The binder covers a surface of an MmcQ/YjbR family DNA-binding protein from Bacteroidota where phenylalanine-bearing loops lie beside hydrophobic strand residues and several lysines.

Target sequence: MDIEKFRLFCLSLPDTDEGMPFQGFFLNSRSILVFYVHSKMFCLLDIDNFESCTIKCHTDKIEELKDKYLAVANPFNLSKKHWISVGFDKDLSDEKILKLVEDSYELVKKNPKKN

Starting antibody Fv: VH: EVQLVESGGGLVQPGGSLRLSCAASGFTFSNYTMNWVRQAPGKGLEWVGEIPPYALDSTTHYAESVKGRFTISRDDSKNSLYLQMNSLKTEDTAVYYCARLLSLGSLGTDPNARVEPWGQGTTVTVSS VL: DIVMTQTPLSLSVTPGQPASISCKSSQSLRVFRGGIFLNWVLQKPGQSPQRLIYEVSNRDSGVPDRFSGSGSGTDFTLKISRVEAEDVGVYYCMQHEDLVTFGQGTKLEIK

Computed backbone of the complex, before any changes:
């Protein structure tokens, strides 16, 4: 997976933004890039260690994906009921990974900004 | 200065309900995951649950011991965290702390973003 | 859930002597961005808890250098090179990789 191609794909989706919200949070933690739709996170990416992304997933599909693909694992420090880690350059093609990213975007978009 | 102040503790009968509040000040409350932690008399610390920022849809998580009985909510316009406790058991007797424990879901850009403040605690007693 | 198990649960130490507290997790804690989400928390008598060490080995501001943390995988250790009277209280290890869980606590007393 190419990092700039991945980033541009995320930003090509309508109403998306990016940010690095964890700059003061972790020791030396200035390299997590987060993609948002309507101010909600749909994808997290470590740009210094570009080995995986973290995305939202339908709860009822998570175990199937984890059983089927070595690339799919539990997220770090996010709900394993709603999020997955997807490894690059394993048993999922780049195209399938980007489809999962788009699915995350669509899932998050259905829950509009709370007022 | 960062402050967290709990209130709403008291004596309640088993099966009863109680609502705790936590007033926050000195930081951008809406950017942080907030937590409830409890401590039974003479016992250790037990995490109760969390409520993340809006960026994570404020999706709550709970310890198994309270799931289905306790509900965490927040009001960012009032810098307030809440714990609604229903179907209380004697085992729920504890000092309840609100705390800002660091997590990935926090948007830590304040000068004190790495600090983990705790309140003074409020006491809940569940007894016949 | 990740279960954290501390040993010993109680420690009585002569001032000036070392102390060591073990914390074991039920599953390996992963490295995230060069760090492991394992903290040590101290609750002094009559006080609210406060963080002492974060990410295994990093002392919070104002924590004396006689406190040190180490470990990886499932095995973590807090050491006090020379115990002082002000060190009395209950020490908890805490993981925050997958939700939050505390160890049972280790009560440190002065002989």
């Amino acid at each position: 997976m190419d990092i700039e191609k991945f980033r541009l794909f995320c930003l090509s989706l309508p109403d998306t933004d990016e940010g690095m919200p964890f700059q003061g949070f972790f020791l030396n933690s200035r390299s997590i890039l987060v993609f948002y739709v309507h101010s909600k996170m749909f994808c997290l990416l470590d740009i210094d260690n570009f080995e995986s992304c973290t995305i939202k997933c339908h709860t009822d599909k998570i175990e199937e994906l984890k059983d089927k693909y070595l690339a799919v694992a539990n997220p770090f420090n996010l709900s394993k009921k709603h999020w997955i880690s997807v490894g690059f350059d394993k048993d999922l093609s780049d195209e399938k990974i980007l489809k999962l990213v788009e699915d995350s975007y669509e899932l998050v978009k259905k829950n509009p900004k709370k007022n | 200065e960062v402050q967290l102040v709990e209130s709403g503790g008291g004596l309640v009968q088993p099966g009863g309900s109680l609502r705790l509040s936590c007033a926050a000040s000195g930081f951008t409350f809406s950017n942080y995951t907030m937590n409830w932690v409890r401590q039974a008399p003479g016992k250790g610390l037990e995490w109760v649950g969390e409520i993340p920022p809006y960026a994570l849809d404020s999706t709550t998580h709970y310890a198994e011991s309270v799931k289905g009985r306790f509900t965490i909510s927040r009001d960012d316009s009032k810098n307030s965290l809440y714990l609604q406790m229903n179907s209380l058991k004697t085992e729920d007797t504890a000092v309840y702390y609100c705390a800002r424990l660091l997590s990935l879901g926090s948007l830590g850009t304040d000068p004190n973003a790495r600090v983990e403040p705790w309140g003074q605690g409020t006491t809940v007693t569940v007894s016949s | 859930d990740i279960v954290m198990t501390q040993t010993p649960l109680s420690l009585s130490v002569t001032p000036g002597q070392p102390a060591s507290i073990s914390c074991k997790s039920s599953q390996s804690l992963r490295v995230f961005r060069g760090g492991i989400f394992l903290n040590w928390v101290l609750q002094k008598p009559g006080q609210s808890p406060q963080r002492l060490i974060y990410e295994v080995s990093n002392r919070d501001s104002g924590v004396p250098d006689r406190f040190s943390g180490s470990g990886s995988g499932t095995d973590f250790t807090l050491k006090i090179s020379r115990v002082e009277a002000e060190d009395v209280g209950v020490y908890y290890c805490m993981q925050h990789e997958d939700l939050v869980t505390f160890g049972q606590g280790t009560k440190l007393e002065i002989k």

Binder residues are marked VH or VL, and unmarked residues belong to the target. Numbering runs sequentially along each chain, not by an antibody scheme. All structures and binding effects here are predictions, not experimental findings. Each round is compared with the reference, the best design so far, and only edits that yield a new reference carry forward.

## Round 1

Problem: True or false: VH Ser58Tyr strengthens predicted binding.

Solution: True, and it becomes the reference. Serine has no steady partner, whereas tyrosine reaches from CDR-H2 to Lys114. Laying a ring against lysine may help, though contacts also shift elsewhere.

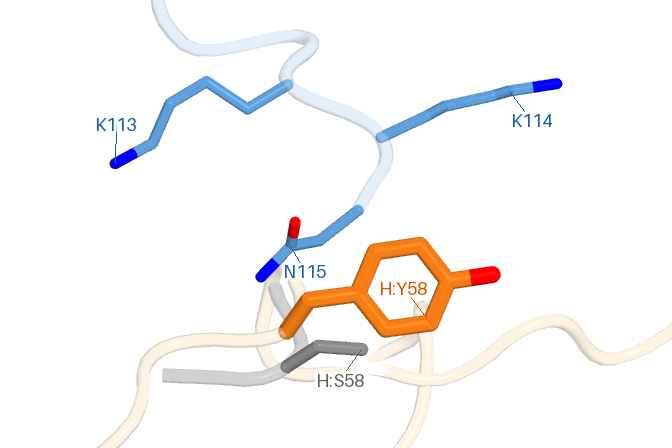
VH Ser58Tyr near Lys113, Lys114 and Asn115, with the old side chain gray, the new orange and target residues blue. Each close-up shows one of several predicted models, with close polar atoms joined by dashes; the text counts only contacts that most of the models share.

## Round 2

Problem: Were the binder to carry VL Glu55Tyr, how would it fare?

Solution: Likely far worse than the reference. This CDR-L2 glutamate only grazes Phe26 and Leu27. With tyrosine the binder cannot be placed reliably, so the cause stays unclear.

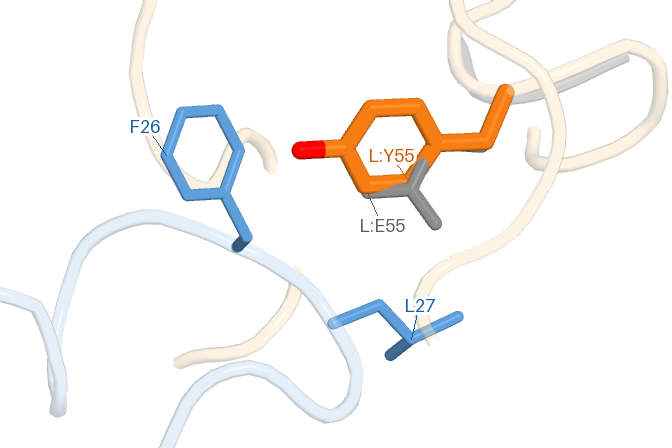
VL Glu55Tyr laid onto the earlier pose, near Phe26 and Leu27.

## Round 3

Problem: Is VH Tyr32Leu positive, negative or null for predicted affinity?

Solution: Null, most likely. Either CDR-H1 side chain rests against Phe25, suggesting that this contact needs no aromatic ring.

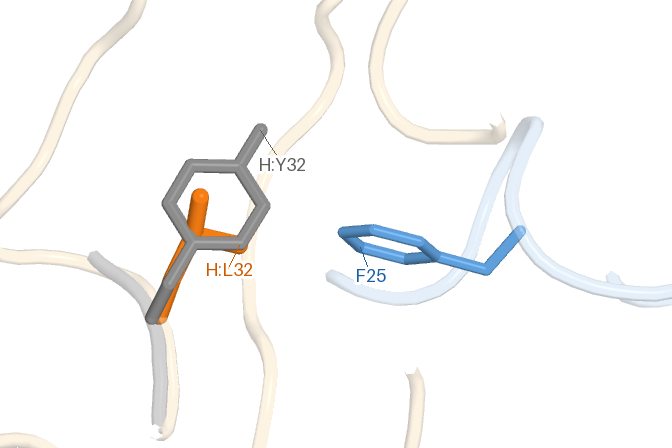
VH Tyr32Leu beside Phe25.

## Round 4

Problem: Would you call VL Arg33Ala a gain or a loss?

Solution: Seemingly a gain in predicted binding, and the edit is kept. This CDR-L1 arginine forms salt bridges with Asp46 and Asp48 and hydrogen bonds with Asn28 and Ser31, while alanine retains only the packing against Ile32. Perhaps those polar bonds do not repay the cost of immobilizing and desolvating arginine.

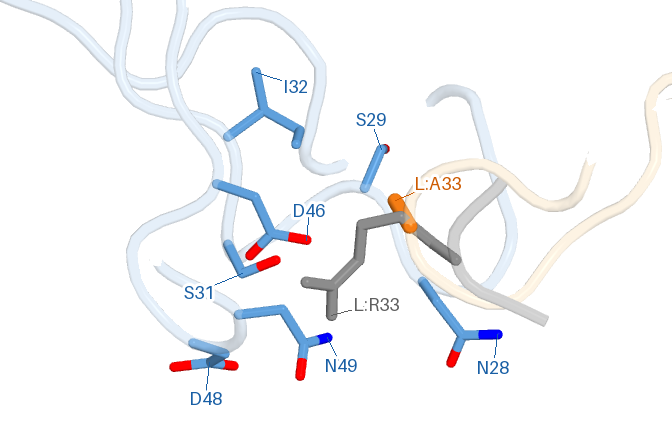
VL Arg33Ala with Asn28, Ser31, Ile32, Asp46 and Asp48.

## Round 5

Problem: Does VH Leu104Trp/VL Phe37Tyr improve complementarity?

Solution: No, modelled binding worsens. In CDR-H3, VH Leu104 sits among Phe22, Phe26, Phe76, Asn77 and Leu78, and tryptophan trades Phe26 for Ile32 and Leu44. VL Tyr37 keeps the phenylalanine's partners. Extra bulk or a buried hydroxyl could be responsible, but the edits are not separated.

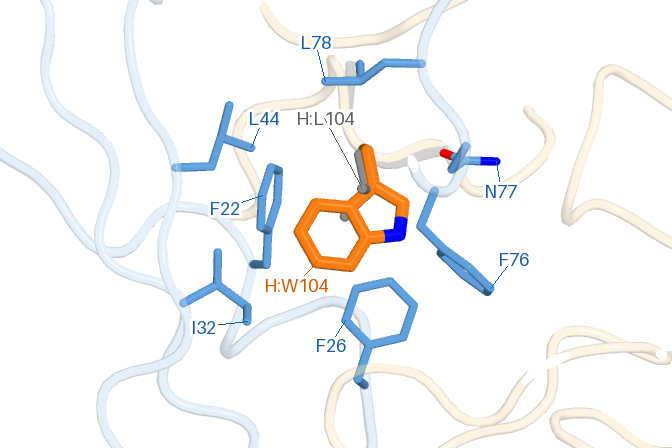
VH Leu104Trp among Phe22, Phe26, Ile32, Leu44 and Phe76.

## Round 6

Problem: True or false: VH Tyr54Trp strengthens binding.

Solution: False; predicted binding gets much weaker. The CDR-H2 tyrosine lies against Ser39, Lys40, Lys113 and Lys114 and hydrogen-bonds to the Lys113 backbone. Tryptophan yields no dependable pose, possibly because its larger ring fits poorly.

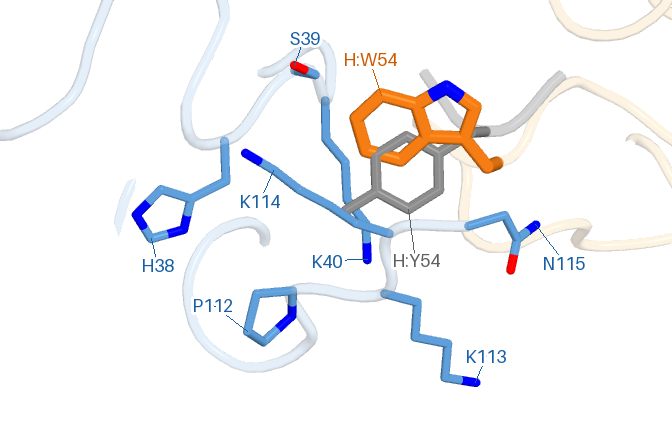
VH Tyr54Trp laid onto the earlier pose, near Ser39, Lys40, Lys113 and Lys114.

## Round 7

Problem: How would a binder carrying VL Phe37Leu fare?

Solution: Likely on par with the reference. Leucine preserves this CDR-L1 position's contacts with Phe26, Phe76 and Asn77, so a smaller hydrophobic group appears sufficient.

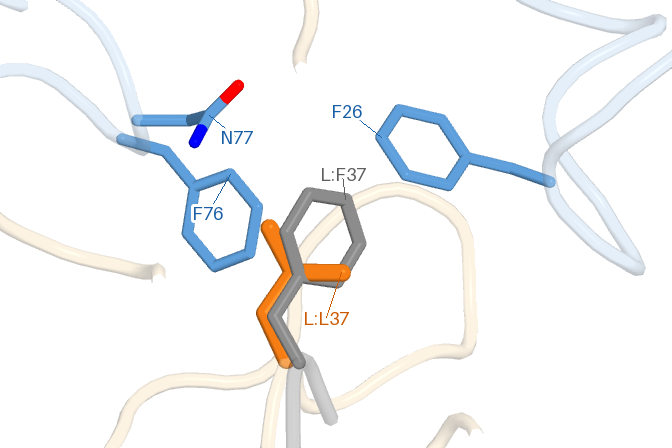
VL Phe37Leu with Phe26, Phe76 and Asn77.

## Round 8

Problem: How does VH Leu102Phe/VL Phe37Met rate for predicted affinity: positive, negative or null?

Solution: Positive, most likely, and both edits carry forward. In CDR-H3, VH Leu102 touches only Phe25, while phenylalanine adds Phe22 and Phe26, plausibly suiting this aromatic cluster. VL Met37 keeps Phe76 but gives up Phe26 and Asn77. This round cannot divide the credit.

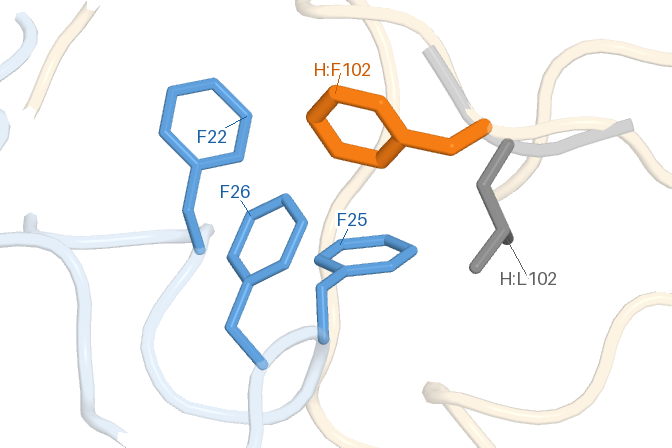
VH Leu102Phe with Phe22, Phe25 and Phe26.

## Round 9

Problem: In your view, is VL Ala33Arg/VL Tyr54Phe a gain or a loss?

Solution: Seemingly a large loss in computed binding. VL Ala33 rests on target Arg30 and Ile32, and framework VL Tyr54 brushes Phe26 and Leu27. Neither replacement holds a steady contact, the binder shifts, and packing on Phe25, Ser79 and Lys80 is lost elsewhere. Round 4 makes arginine a suspect, without clearing the other edit.

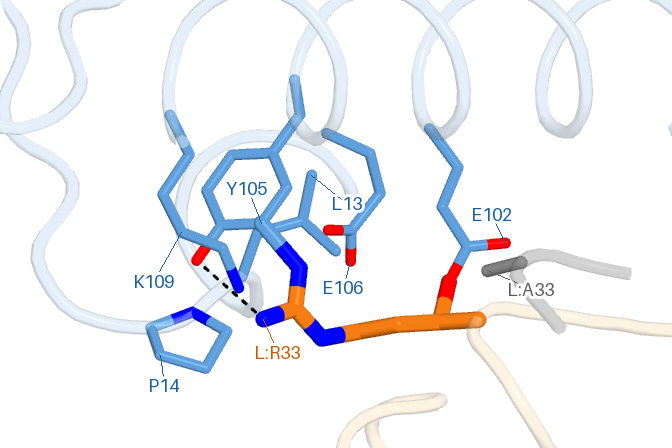
VL Ala33Arg, with the earlier binder laid onto the variant's pose, near target Leu13, Pro14, Tyr105 and Glu106.

## Round 10

Problem: Does VH Gly108Pro improve complementarity?

Solution: Yes, predicted binding improves, giving a new reference. Glycine makes a backbone hydrogen bond with Pro21, whereas proline nestles against Pro21, Phe22 and Phe25. Its ring offers nonpolar surface and may also stiffen CDR-H3.

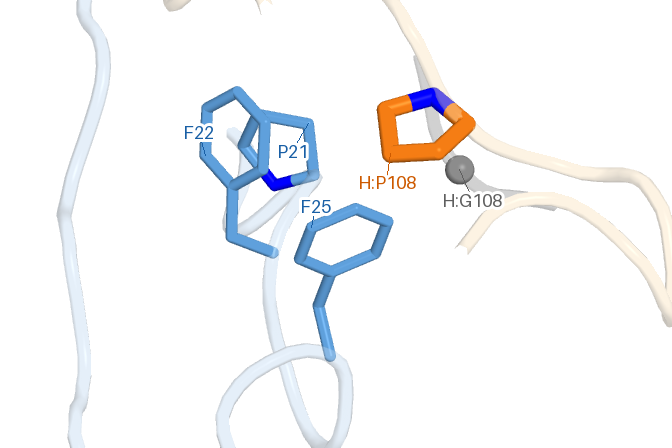
VH Gly108Pro beside Pro21, Phe22 and Phe25.

## Round 11

Problem: True or false: VL Met37Phe strengthens binding.

Solution: False; modelled binding gets weaker. Methionine now touches Asn77, and phenylalanine adds Phe26 and Phe76, so the local contacts do not explain the decline. VL Phe32 does lose Leu44, which may matter.

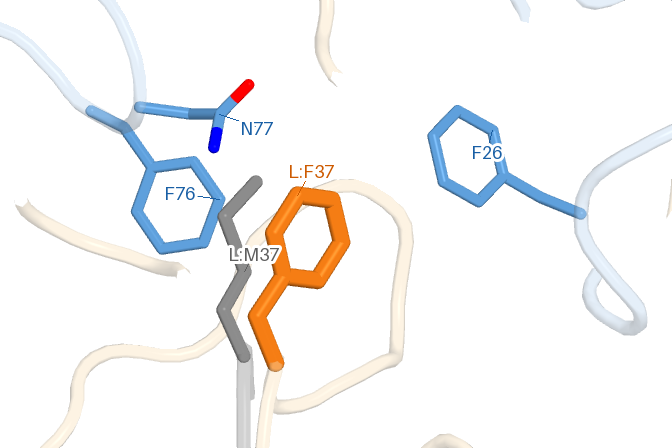
VL Met37Phe with Phe26, Phe76 and Asn77.

## Round 12

Problem: Were the binder to carry VH Phe102His/VL Phe32Asp/VL Tyr54Arg, how would it fare?

Solution: Likely far worse than the reference. Beforehand, VH Phe102 meets Phe22, Phe25 and Phe26, VL Phe32 meets Ile32, Leu44 and Phe76, and VL Tyr54 meets Leu27. Afterwards no trustworthy pose emerges. Polar and charged groups probably suit these oily partners poorly, though no single edit can be blamed.

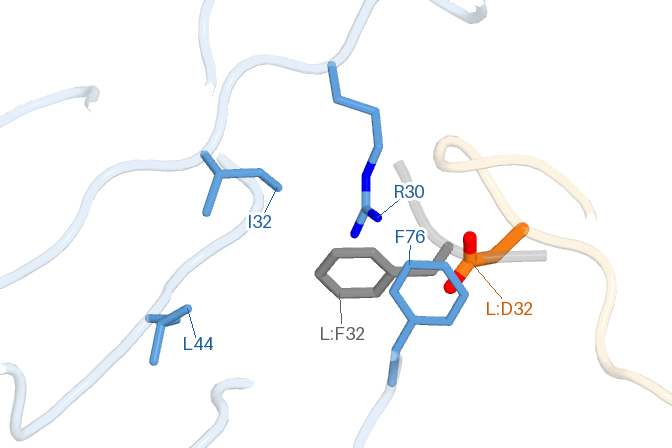
VL Phe32Asp near target Arg30, Ile32, Leu44 and Phe76.

## Round 13

Problem: Is VH Tyr54Trp/VH Pro108Glu positive, negative or null for predicted affinity?

Solution: Strongly negative, most likely. In the reference, tyrosine contacts Ser39 and Lys40, and proline contacts Pro21, Phe22 and Phe25. The variant's placement is uncertain. Tryptophan alone is damaging in round 6, so glutamate's share is unknown.

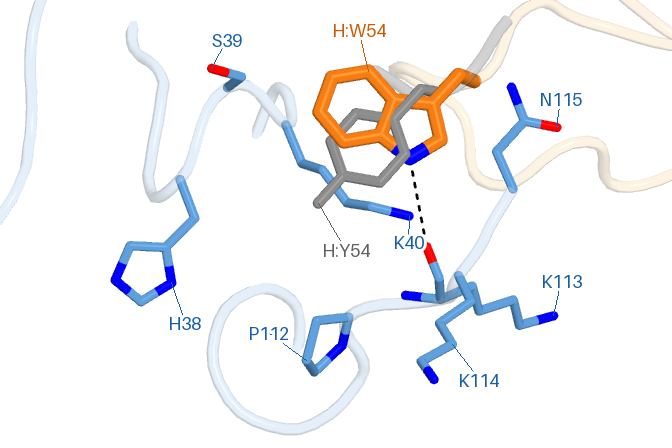
VH Tyr54Trp near Ser39, Lys40 and Lys113.

## Round 14

Problem: Would you call VH Leu101Ile a gain or a loss?

Solution: Seemingly neither; predicted binding is a wash. Neither isomer steadily touches the target from this CDR-H3 position, and the contact changes elsewhere appear to balance.

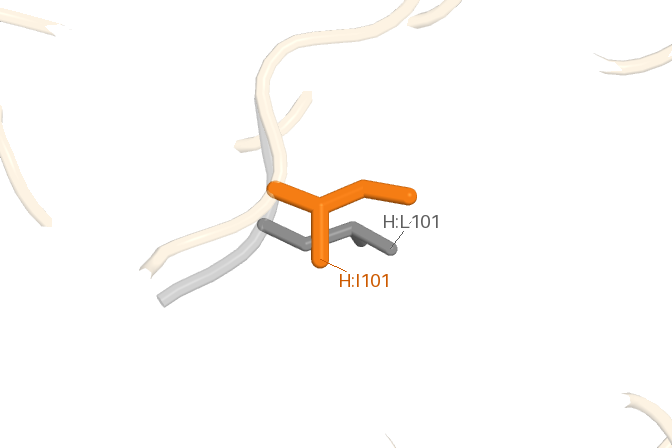
VH Leu101Ile, with no target residue close enough to draw.

## Round 15

Problem: Does VH Ser106Asp improve complementarity?

Solution: No, computed binding is essentially unchanged. Both CDR-H3 residues merely skim Pro21 and Phe22, so the added charge probably stays in water.

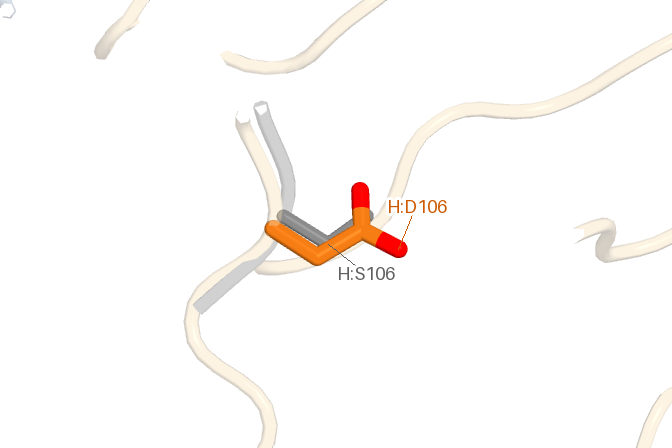
VH Ser106Asp, with no target residue close enough to draw.

## Round 16

Problem: True or false: VH Leu104Val/VH Arg114Tyr/VL Val31Ile strengthens binding.

Solution: False; predicted binding gets much weaker. The shorter VH Val104 no longer reaches Phe76. In CDR-H3, VH Tyr114 keeps Phe25 and Leu27 but loses Phe26 and arginine's hydrogen bonds to the Gly24 and Phe25 backbone. VL Ile31 drops a glancing contact with Phe76. Any of these losses could contribute.

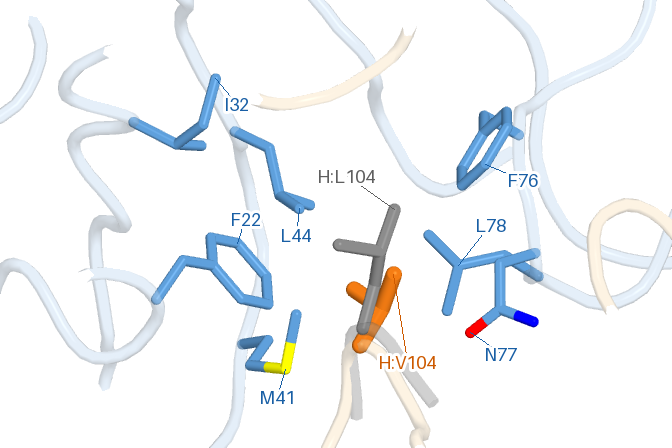
VH Leu104Val among Phe22, Leu44, Phe76, Asn77 and Leu78.

## Round 17

Problem: How would a binder carrying VH Leu101Ile/VH Ser106Asp/VL Met37Phe fare?

Solution: Likely better than the reference, which it replaces. VH Ile101 still has no steady partner, VH Asp106 still skims Pro21 and Phe22, and VL Phe37 adds Phe26 and Phe76 to Asn77. Elsewhere, VH Ser103 gains a hydrogen bond to Asn77, and VL Phe32 and VL Ala33 reach Phe26. Singly, two edits are neutral and one unfavorable, so the benefit seems to need a combination, perhaps through small loop adjustments.

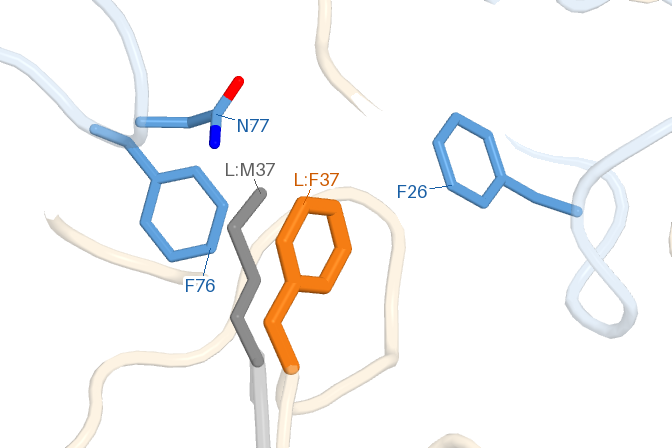
VL Met37Phe beside Phe26, Phe76 and Asn77.

## What the predictions favor

The best design overall comes from round 17. It carries VH Ser58Tyr/VH Leu101Ile/VH Leu102Phe/VH Ser106Asp/VH Gly108Pro/VL Arg33Ala, has a confidently modelled interface, and ranks far above the start in predicted binding.

Final sequence: VH: EVQLVESGGGLVQPGGSLRLSCAASGFTFSNYTMNWVRQAPGKGLEWVGEIPPYALDYTTHYAESVKGRFTISRDDSKNSLYLQMNSLKTEDTAVYYCARIFSLGDLPTDPNARVEPWGQGTTVTVSS VL: DIVMTQTPLSLSVTPGQPASISCKSSQSLRVFAGGIFLNWVLQKPGQSPQRLIYEVSNRDSGVPDRFSGSGSGTDFTLKISRVEAEDVGVYYCMQHEDLVTFGQGTKLEIK

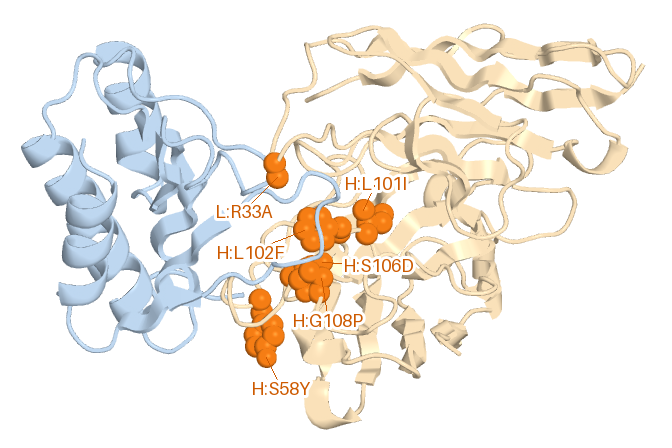
The final complex, target pale blue and binder pale orange, with side chains that differ from the start as orange spheres.

The predictions favor hydrophobic side chains against Phe22, Phe25, Phe26 and Phe76: aromatic VH Phe102 and VL Phe32, medium-sized VH Leu104 and compact VH Pro108. VH Leu56 covers Met41, Leu78 and Trp83. Small alanine is preferred to arginine at VL position 33, while the best hydrophobic residue at VL position 37 depends on the accompanying edits.

Polar contacts complete the modelled interface. Asn77 takes hydrogen bonds from CDR-H3 and CDR-L3, and VH Asp57 and VL Asp98 pair with Lys40 and Lys80. Tyrosine is favored at VH positions 54 and 58.

The predictions disfavor tryptophan at VH position 54 and tyrosine at VL position 55. On evidence from combined edits only, they also discourage resizing VH Leu104, replacing VH Arg114, or setting polar and charged groups against the hydrophobic patch.